The target is a DUF1508 domain-containing protein from Marichromatium, and its sequence here may represent just one domain. The site is a largely helical surface with neighbouring loops, and the binder is an antibody Fv.

Target: MPLEPLHYRMIGQDDYAVEIRIDATGDYRIENGDYTSHAPRRGCLDETQRARLQRLTSALGAPDERPAPTDTSGFIVELSIGEGATQRRYRVWEGALAEDPELEALVRALEVL

Starting design: VH: EVQLVQSGAEVKKPGASVKVSCKASGYTFTSYIMYWVRQAPGQGLEWIGEIRTYNGVTNFNEKFKSRATLTVDTSTSTAYLELSSLRSEDTAVYYCARWPPEYYWGQGTLVTVSS VL: DIQMTQSPSSLSASVGDRVTITCKASQNILVLLAWFQQKPGKAPKGLIRSITTLQSGVPSRFSGSGSGTDFTLTISSLQPEDFATYYCQQSLLIPWTFGQGTKVEIK

Here is the predicted structure of the unmutated complex.
């Protein structure tokens, strides 16, 4: 069961609120922003988590960018899946996330790691 | 327009193999997953397996894993299902389908297995 | 395997009726639920993906709802061309599985 490397960030004003990196072996690290002068939290996906993330990443549509409206505050979701020429990149304002149910489901699954 | 055009109907004897083709057009073939489903006469739908077209990685329903082979030819934008050791229970319409996020289906290929 | 159970197995309704079909998954399938329409002698056609999102070209009288394990397909005003069998499908776990189908007949 191949797992694509995954890089996720929830970005605020000038800093991120959380950053998650998952490599092809299923090892992950999570950094919470603004005051993370200490080591990131680490773990490894179990079989259930790996299978769910594989299907959620496989369900995504074409790479997409949906910026925040001009005077709107909120977080930006950045997501990169895979590496090299087949990498898929997503950058969407949190308010637009509900318009992409597959992406939202993946984001929610990442948030509970 | 996304189109998936499948090869014609086949009649086979038990123990033979069949290879069904699915030619894709109207989209970038290597950006999607092709999967296969069958439907026995008067019955529901049964998922066989899938192939990631850009790297050939497959996943199978365990029921078919020992007898099914999925391949692609990216130069012709064509996916293939081969099913070996055919039995009468394999008589069905075989469909290819493209995902994600939307679902597009081929027209189906009837495979009849009879002695 | 995740079992998908549809209700009813068949129904008859008149043009203009509101029709509801339910689908129950044996475990939480998140949002990975799709609905398909199949007319006799034809391939299935995608109607709805991710519980509520209509596929391109699908009339707005079709809608989906539900969450987790319990899902509903609704046709708000049944039309003659809606005579078909409807299937739900989960795509969370391999193998993907379908409901047994609901045949909708027009009076």
């Amino acid at each position: 069961m191949p797992l694509e490397p995954l890089h996720y960030r929830m970005i605020g004003q000038d800093d991120y609120a959380v950053e998650i990196r998952i490599d092809a072996t299923g090892d992950y690290r999570i950094e919470n922003g603004d005051y993370t002068s200490h080591a990131p939290r680490r773990g490894c996906l179990d079989e259930t988590q790996r299978a769910r993330l594989q299907r959620l990443t496989s369900a995504l549509g074409a790479p997409d960018e949906r910026p925040a409206p001009t005077d709107t505050s909120g977080f930006i979701v950045e997501l990169s899946i895979g590496e090299g020429a087949t990498q898929r990149r997503y950058r969407v304002w949190e308010g637009a996330l509900a318009e992409d149910p597959e992406l939202e489901a993946l984001v929610r699954a990442l948030e509970v790691l | 327009e996304v189109q998936l055009v499948q090869s014609g109907a086949e009649v086979k004897k038990p123990g033979a193999s069949v290879k069904v083709s699915c030619k894709a057009s109207g989209y970038t073939f290597t950006s999607y997953i092709m999967y296969w489903v069958r439907q026995a006469p008067g019955q529901g739908l049964e998922w066989i397996g899938e192939i990631r077209t850009y790297n050939g990685v497959t996943n199978f329903n365990e029921k078919f894993k020992s007898r099914a082979t999925l391949t692609v030819d990216t130069s012709t934008s064509t996916a293939y299902l081969e099913l070996s050791s055919l039995r009468s229970e394999d008589t069905a319409v075989y469909y290819c389908a493209r995902w994600p996020p939307e679902y597009y289906w081929g027209q189906g290929t009837l495979v009849t297995v009879s002695s | 395997d995740i079992q998908m159970t549809q209700s009813p197995s068949s129904l008859s309704a008149s043009v203009g009726d509101r029709v509801t079909i339910t689908c129950k998954a044996s475990q939480n399938i998140l949002v990975l639920l799709a609905w398909f329409q199949q007319k006799p002698g034809k391939a299935p056609k995608g109607l709805i993906r991710s519980i509520t999102t209509l596929q391109s070209g699908v009339p707005s009288r079709f809608s989906g709802s539900g969450s987790g394990t319990d899902f509903t397909l609704t046709i708000s005003s049944l039309q003659p061309e809606d005579f078909a069998t409807y299937y739900c499908q989960q795509s969370l776990l391999i193998p993907w599985t379908f409901g047994q189908g609901t045949k909708v007949e027009i009076k």

Residues are numbered sequentially along each chain. Initially, the Fv lies across a target helix bearing Arg52, Arg55, Leu56, Ser58 and Ala59, and reaches a second at Pro101 and Glu102. None of these binders has been made or assayed; structures and binding effects alike are computed. Each mutant is compared with the working design, the best one so far.

## Mutant 1: VH 56 and VL 93

Neither VH Gly56 in CDR-H2 nor VL Leu93 in CDR-L3 touches the target consistently. What happens with Gly56 to Ser and Leu93 to Ser together?

Prediction: The pair is expected to help binding, and this mutant becomes the working design. Neither serine makes a steady contact, and VH Arg52 now sits near the like-charged target Arg88, so the contacts do not explain the gain.

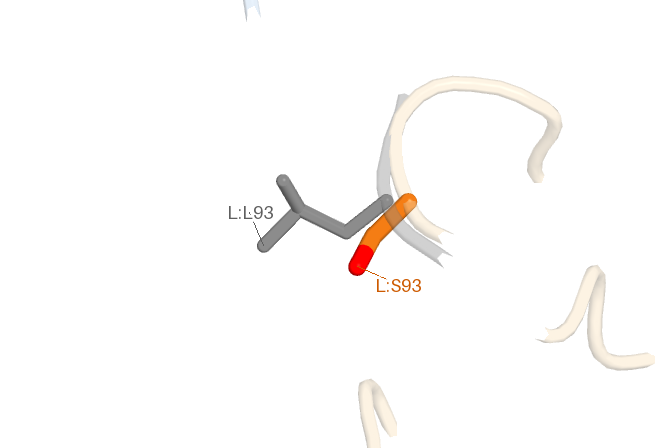
VL Leu93 to Ser, with no target residue near enough to draw; close-ups show old side chains in gray, new ones in orange and target residues in blue. These views use one predicted model apiece and draw its polar contacts as dashes; the discussion ignores those that don't recur across predictions.

## Mutant 2: VL 91 and 94

In CDR-L3, VL Ser91 grazes target Arg55 and VL Ile94 packs against it. How do Ser91 to Gln and Ile94 to Gln fare together?

Prediction: They are expected to hurt greatly, and no reliable bound arrangement emerges. Two long polar side chains may crowd the arginine, though neither can be blamed individually.

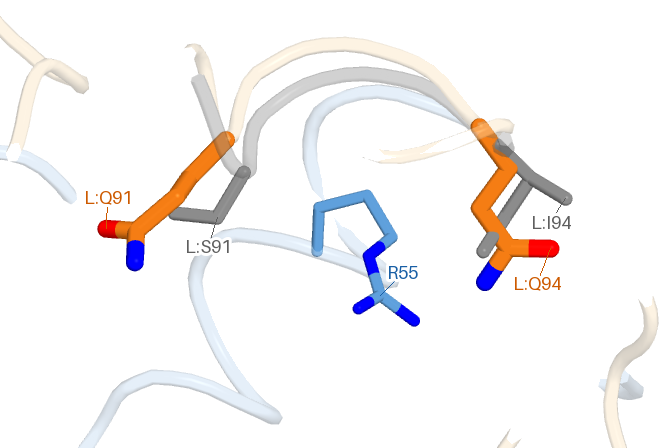
VL Ser91 to Gln and Ile94 to Gln beside target Arg55, overlaid on the working design's pose.

## Mutant 3: VL 94

VL Ile94 rests against target Arg55. What does Ile94 to Leu do on its own?

Prediction: Little change is expected, so isoleucine stays. Leucine makes the same contact, suggesting that either branched hydrocarbon suits this spot.

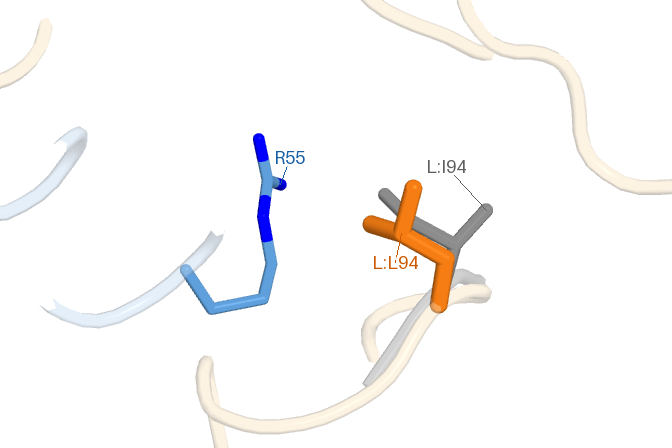
VL Ile94 to Leu next to target Arg55.

## Mutant 4: VL 96

VL Trp96, also in CDR-L3, lays its large ring against target Arg55. What follows from Trp96 to Val?

Prediction: This swap is expected to help and joins the working design. Valine hardly reaches Arg55, but VH Tyr35 now hydrogen-bonds to that arginine and VH Trp99 packs against it. VL Leu32 also gains contact with target Ala59. Removing bulk probably lets the helix settle against these other partners.

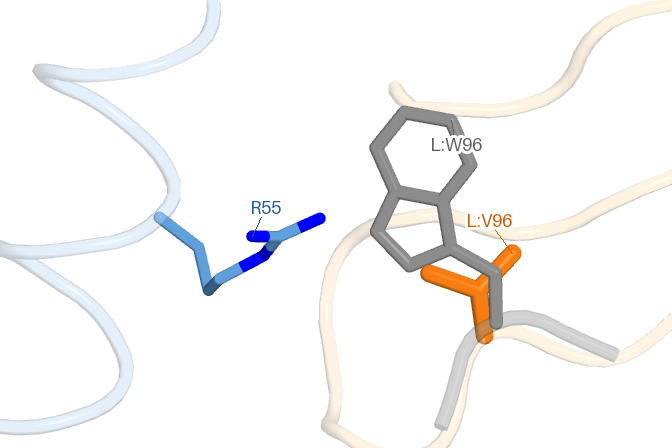
VL Trp96 to Val beside target Arg55.

## Mutant 5: VL 31

VL Val31 in CDR-L1 brushes target Pro101 and Ala105. What is the effect of Val31 to Ser?

Prediction: Binding is expected to stay about the same, and valine is kept. Serine brushes only Ala105, while contacts lapse between VH Asn59 and target Met1 and between VL Leu32 and target Ala59. These light touches apparently contribute little.

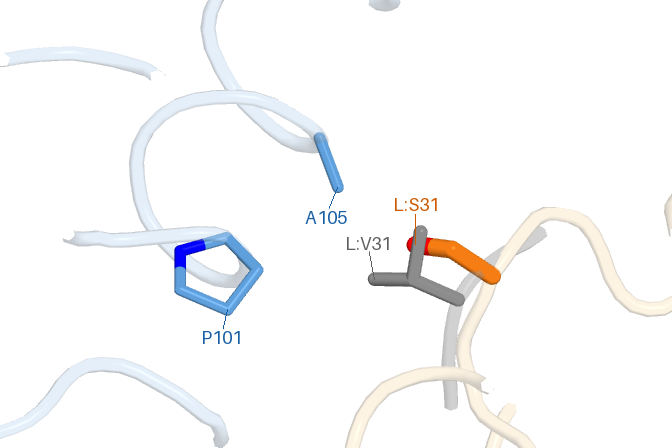
VL Val31 to Ser near target Pro101 and Ala105.

## Mutant 6: VH 99

VH Trp99 in CDR-H3 covers target Arg55, Ser58 and Ala59. How does Trp99 to Pro fare?

Prediction: It is expected to hurt severely, leaving the Fv without a dependable placement. Proline likely cannot replace the broad ring surface, and it may also distort the loop.

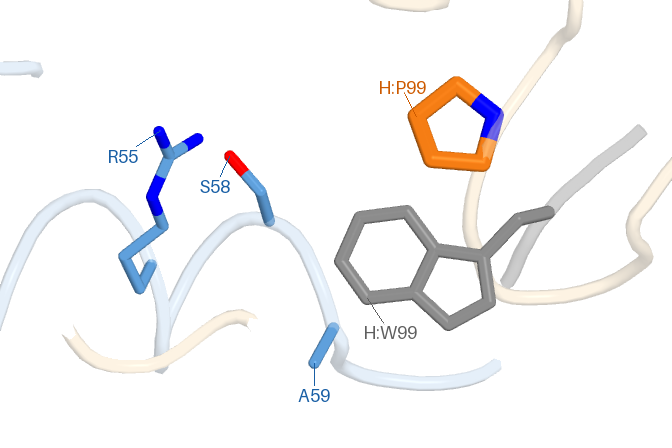
VH Trp99 to Pro with target Arg55, Ser58 and Ala59.

## Mutant 7: VL 94

VL Ile94 offers target Arg55 a nonpolar surface. What comes of Ile94 to Tyr?

Prediction: The swap is expected to hurt, so it is dropped. Tyrosine both packs against Arg55 and hydrogen-bonds to it, while VH Asn59 loses target Met1. Since leucine is tolerated, the larger ring may fit poorly despite its extra bond.

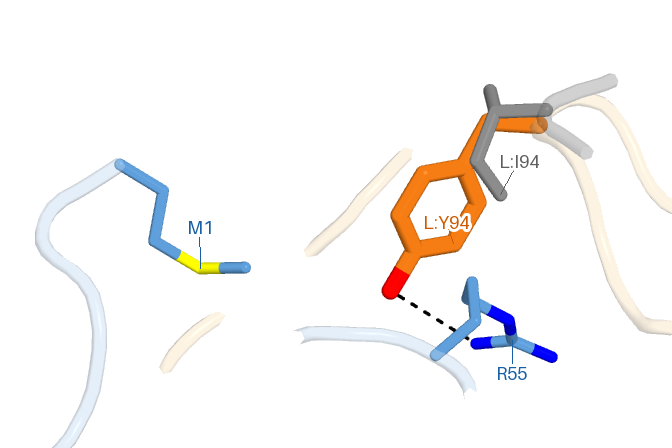
VL Ile94 to Tyr with target Met1 and Arg55.

## Mutant 8: VL 50

VL Ser50 in CDR-L2 sits against target Pro101 and hydrogen-bonds to target Glu102. What does Ser50 to Arg bring?

Prediction: Expected to hurt badly, this swap yields no trustworthy bound structure. Arginine could in principle pair with the glutamate, but it is probably too long for the space serine occupies.

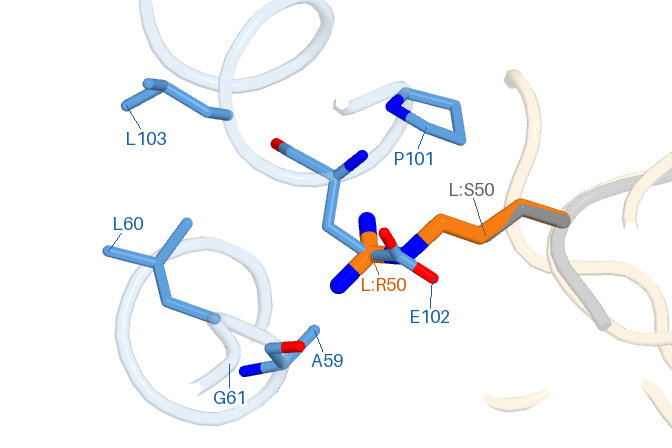
VL Ser50 to Arg, overlaid on the working design's pose, among target Ala59, Leu60, Gly61, Pro101, Glu102 and Leu103.

## Mutant 9: VH 101

VH Pro101 in CDR-H3 lies against Gly61 in a target loop. What happens with Pro101 to Lys?

Prediction: No real difference is expected, and proline remains. Lysine keeps the Gly61 contact, packs against target Glu102 and forms salt bridges with target Asp100 and Glu102. The cost of shedding water and fixing a flexible side chain may cancel those gains.

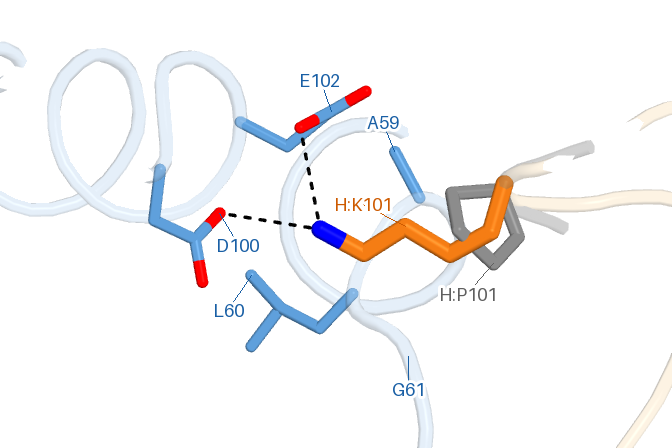
VH Pro101 to Lys near target Ala59, Leu60, Gly61, Asp100 and Glu102.

## Mutant 10: VH 56

VH Ser56, introduced in mutant 1, has no lasting target contact. What does the reverse swap, Ser56 to Gly, do?

Prediction: It is expected to be roughly neutral, so serine stays. Glycine makes no steady contact either, and VH Asn59 loses target Met1. This points to VL Leu93 to Ser as the likelier source of the earlier gain, although VL 96 has changed since then.

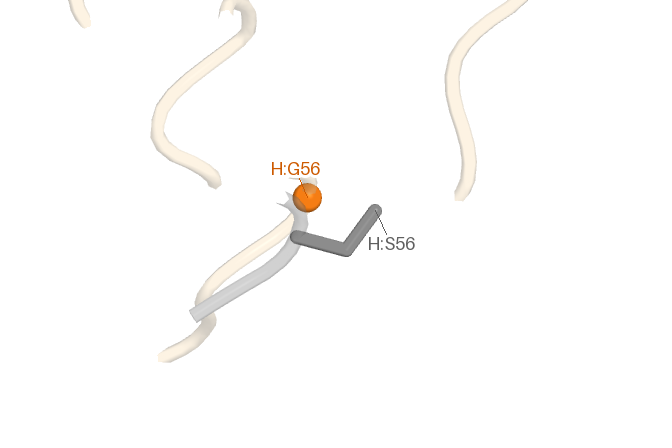
VH Ser56 to Gly, with no target residue close enough to show.

## Mutant 11: VH 99

VH Trp99 spans target Arg55, Ser58 and Ala59 with its fused rings. How does Trp99 to His compare?

Prediction: Histidine is expected to hurt a great deal. It only skims Ser58 and Ala59 and misses Arg55, while VL Leu32 also loses Ala59. A smaller, more polar ring seems unable to cover this stretch of helix.

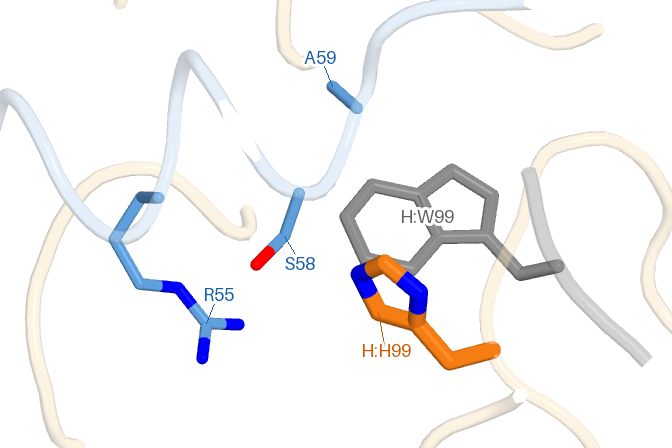
VH Trp99 to His facing target Arg55, Ser58 and Ala59.

## Mutant 12: VH 100 and VL 30

VH Pro100 in CDR-H3 contacts target Ala59, and VL Leu30 in CDR-L1 contacts target Arg52 and Leu56. What follows from Pro100 to Val with Leu30 to Thr?

Prediction: Together they are expected to hurt heavily. Valine retains Ala59, but threonine only grazes Leu56. Other VL contacts shift: Val31, Leu32 and Ser50 gain packing on target Ala105, Arg55 and Glu102 respectively, while Ser50 loses target Pro101 and Ile94 loses target Arg55. Lost hydrophobic cover, a looser CDR-H3 or both could be responsible.

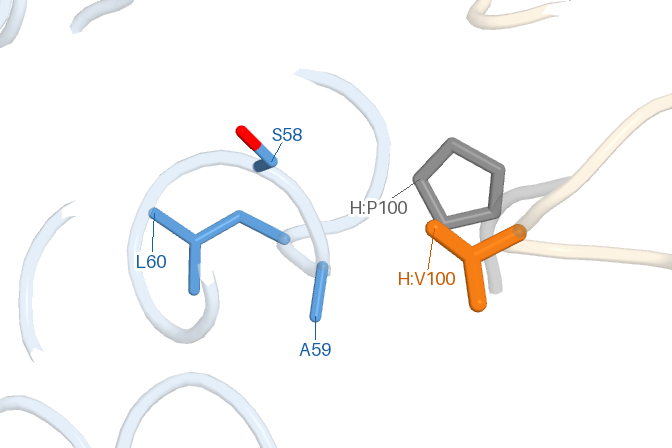
VH Pro100 to Val near target Ser58, Ala59 and Leu60.

## Mutant 13: VL 94 and 96

VL Ile94 leans on target Arg55, which VL Val96 scarcely reaches. What do Ile94 to Pro and Val96 to His do together?

Prediction: The combination is expected to hurt sharply. Histidine packs against Arg55 and hydrogen-bonds to it, but proline makes no steady contact. VH Glu50 gains target Met1, VL Val31 gains target Ala105, and VL Leu32 loses target Ala59. Proline may reshape CDR-L3, or a ring at 96 may restore crowding; the two effects cannot be separated.

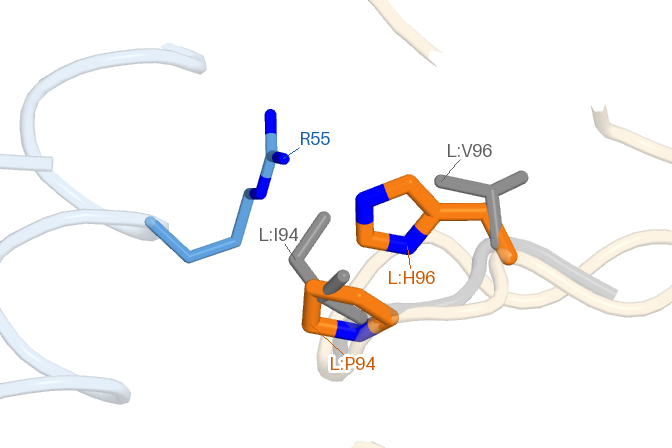
VL Ile94 to Pro and Val96 to His around target Arg55.

## Mutant 14: VH 35

VH Tyr35 in CDR-H1 hydrogen-bonds to target Arg55. What is the effect of Tyr35 to Lys?

Prediction: Lysine is expected to hurt and is not adopted. It replaces the hydrogen bond with a positive charge close to the arginine, making repulsion a likely cause.

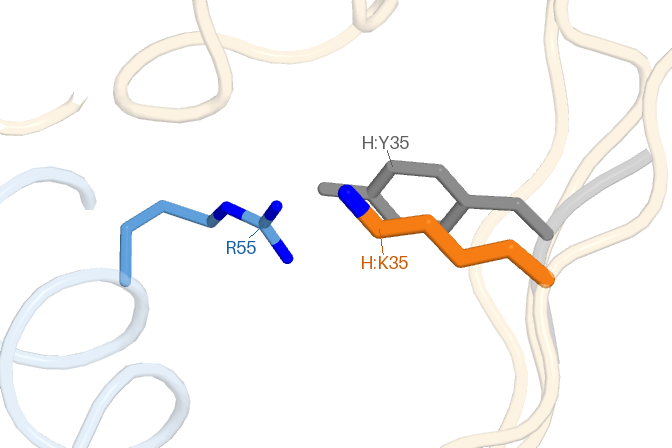
VH Tyr35 to Lys beside target Arg55.

## Mutant 15: VH 35

Starting again from VH Tyr35 and its hydrogen bond to target Arg55, what does Tyr35 to Phe do?

Prediction: Binding is expected to change little, and tyrosine is retained. Phenylalanine lacks the hydroxyl and makes only slight contact with Arg55. The bond therefore seems dispensable, suggesting that lysine's penalty comes from its charge or the missing ring.

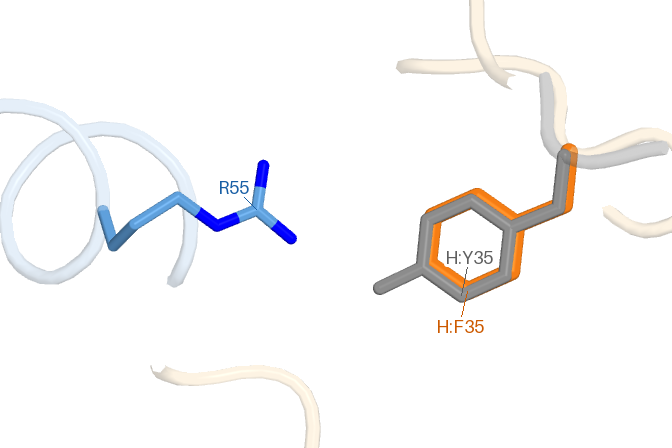
VH Tyr35 to Phe beside target Arg55.

## Mutant 16: VH 99 and VL 53

VH Trp99 packs across target Arg55, Ser58 and Ala59, while VL Thr53 in CDR-L2 just brushes target Pro101. How does Trp99 to Phe fare alongside Thr53 to Ile?

Prediction: The pair is expected to hurt substantially. Isoleucine packs against Pro101 and VL Ser50 against target Glu102, but phenylalanine holds no steady contact and VL Leu32 loses target Ala59. The other VH 99 mutants make tryptophan's loss the likelier cause, though this pair does not isolate it.

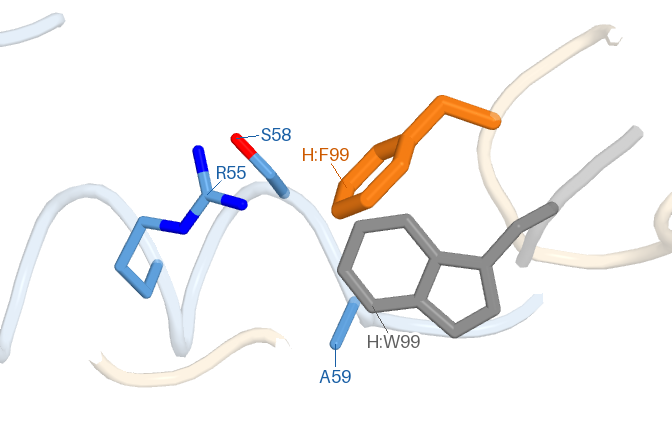
VH Trp99 to Phe with target Arg55, Ser58 and Ala59.

## What this target wants

The best design overall is mutant 4, carrying VH Gly56 to Ser, VL Leu93 to Ser and VL Trp96 to Val. It is predicted to bind far better than the starting design, with a confidently modelled interface.

Final design: VH: EVQLVQSGAEVKKPGASVKVSCKASGYTFTSYIMYWVRQAPGQGLEWIGEIRTYNSVTNFNEKFKSRATLTVDTSTSTAYLELSSLRSEDTAVYYCARWPPEYYWGQGTLVTVSS VL: DIQMTQSPSSLSASVGDRVTITCKASQNILVLLAWFQQKPGKAPKGLIRSITTLQSGVPSRFSGSGSGTDFTLTISSLQPEDFATYYCQQSLSIPVTFGQGTKVEIK

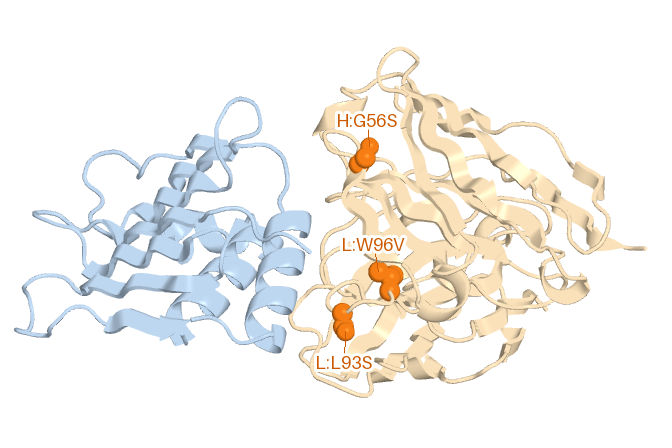
The final complex, with the target pale blue, the binder pale orange and side chains that differ from the start as orange spheres.

The predictions favor an interface centred on target Arg55, with a salt bridge from VH Glu50, a backbone hydrogen bond involving VL Ser91, and an uncharged ring, Tyr or Phe, at VH 35. They favor tryptophan at VH 99 to span the helix, Ile or Leu at VL 94, and compact valine over tryptophan at VL 96.

Further along, the favored design uses VL Leu30 and Leu32 to cover target Leu56, and VH Pro100 to meet target Ala59. At target Glu102, it pairs a small VL Ser50 with a salt bridge from framework VL Arg49. Serine at VL 93 is worth keeping, though its apparent benefit is unexplained, while VH 56, VH 101 and VL 31 tolerate the alternatives tried.

The predictions argue against shrinking VH 99, placing a positive charge at VH 35, or adding bulk at VL 50 or VL 94. Here they favor close fit over extra hydrogen bonds or salt bridges.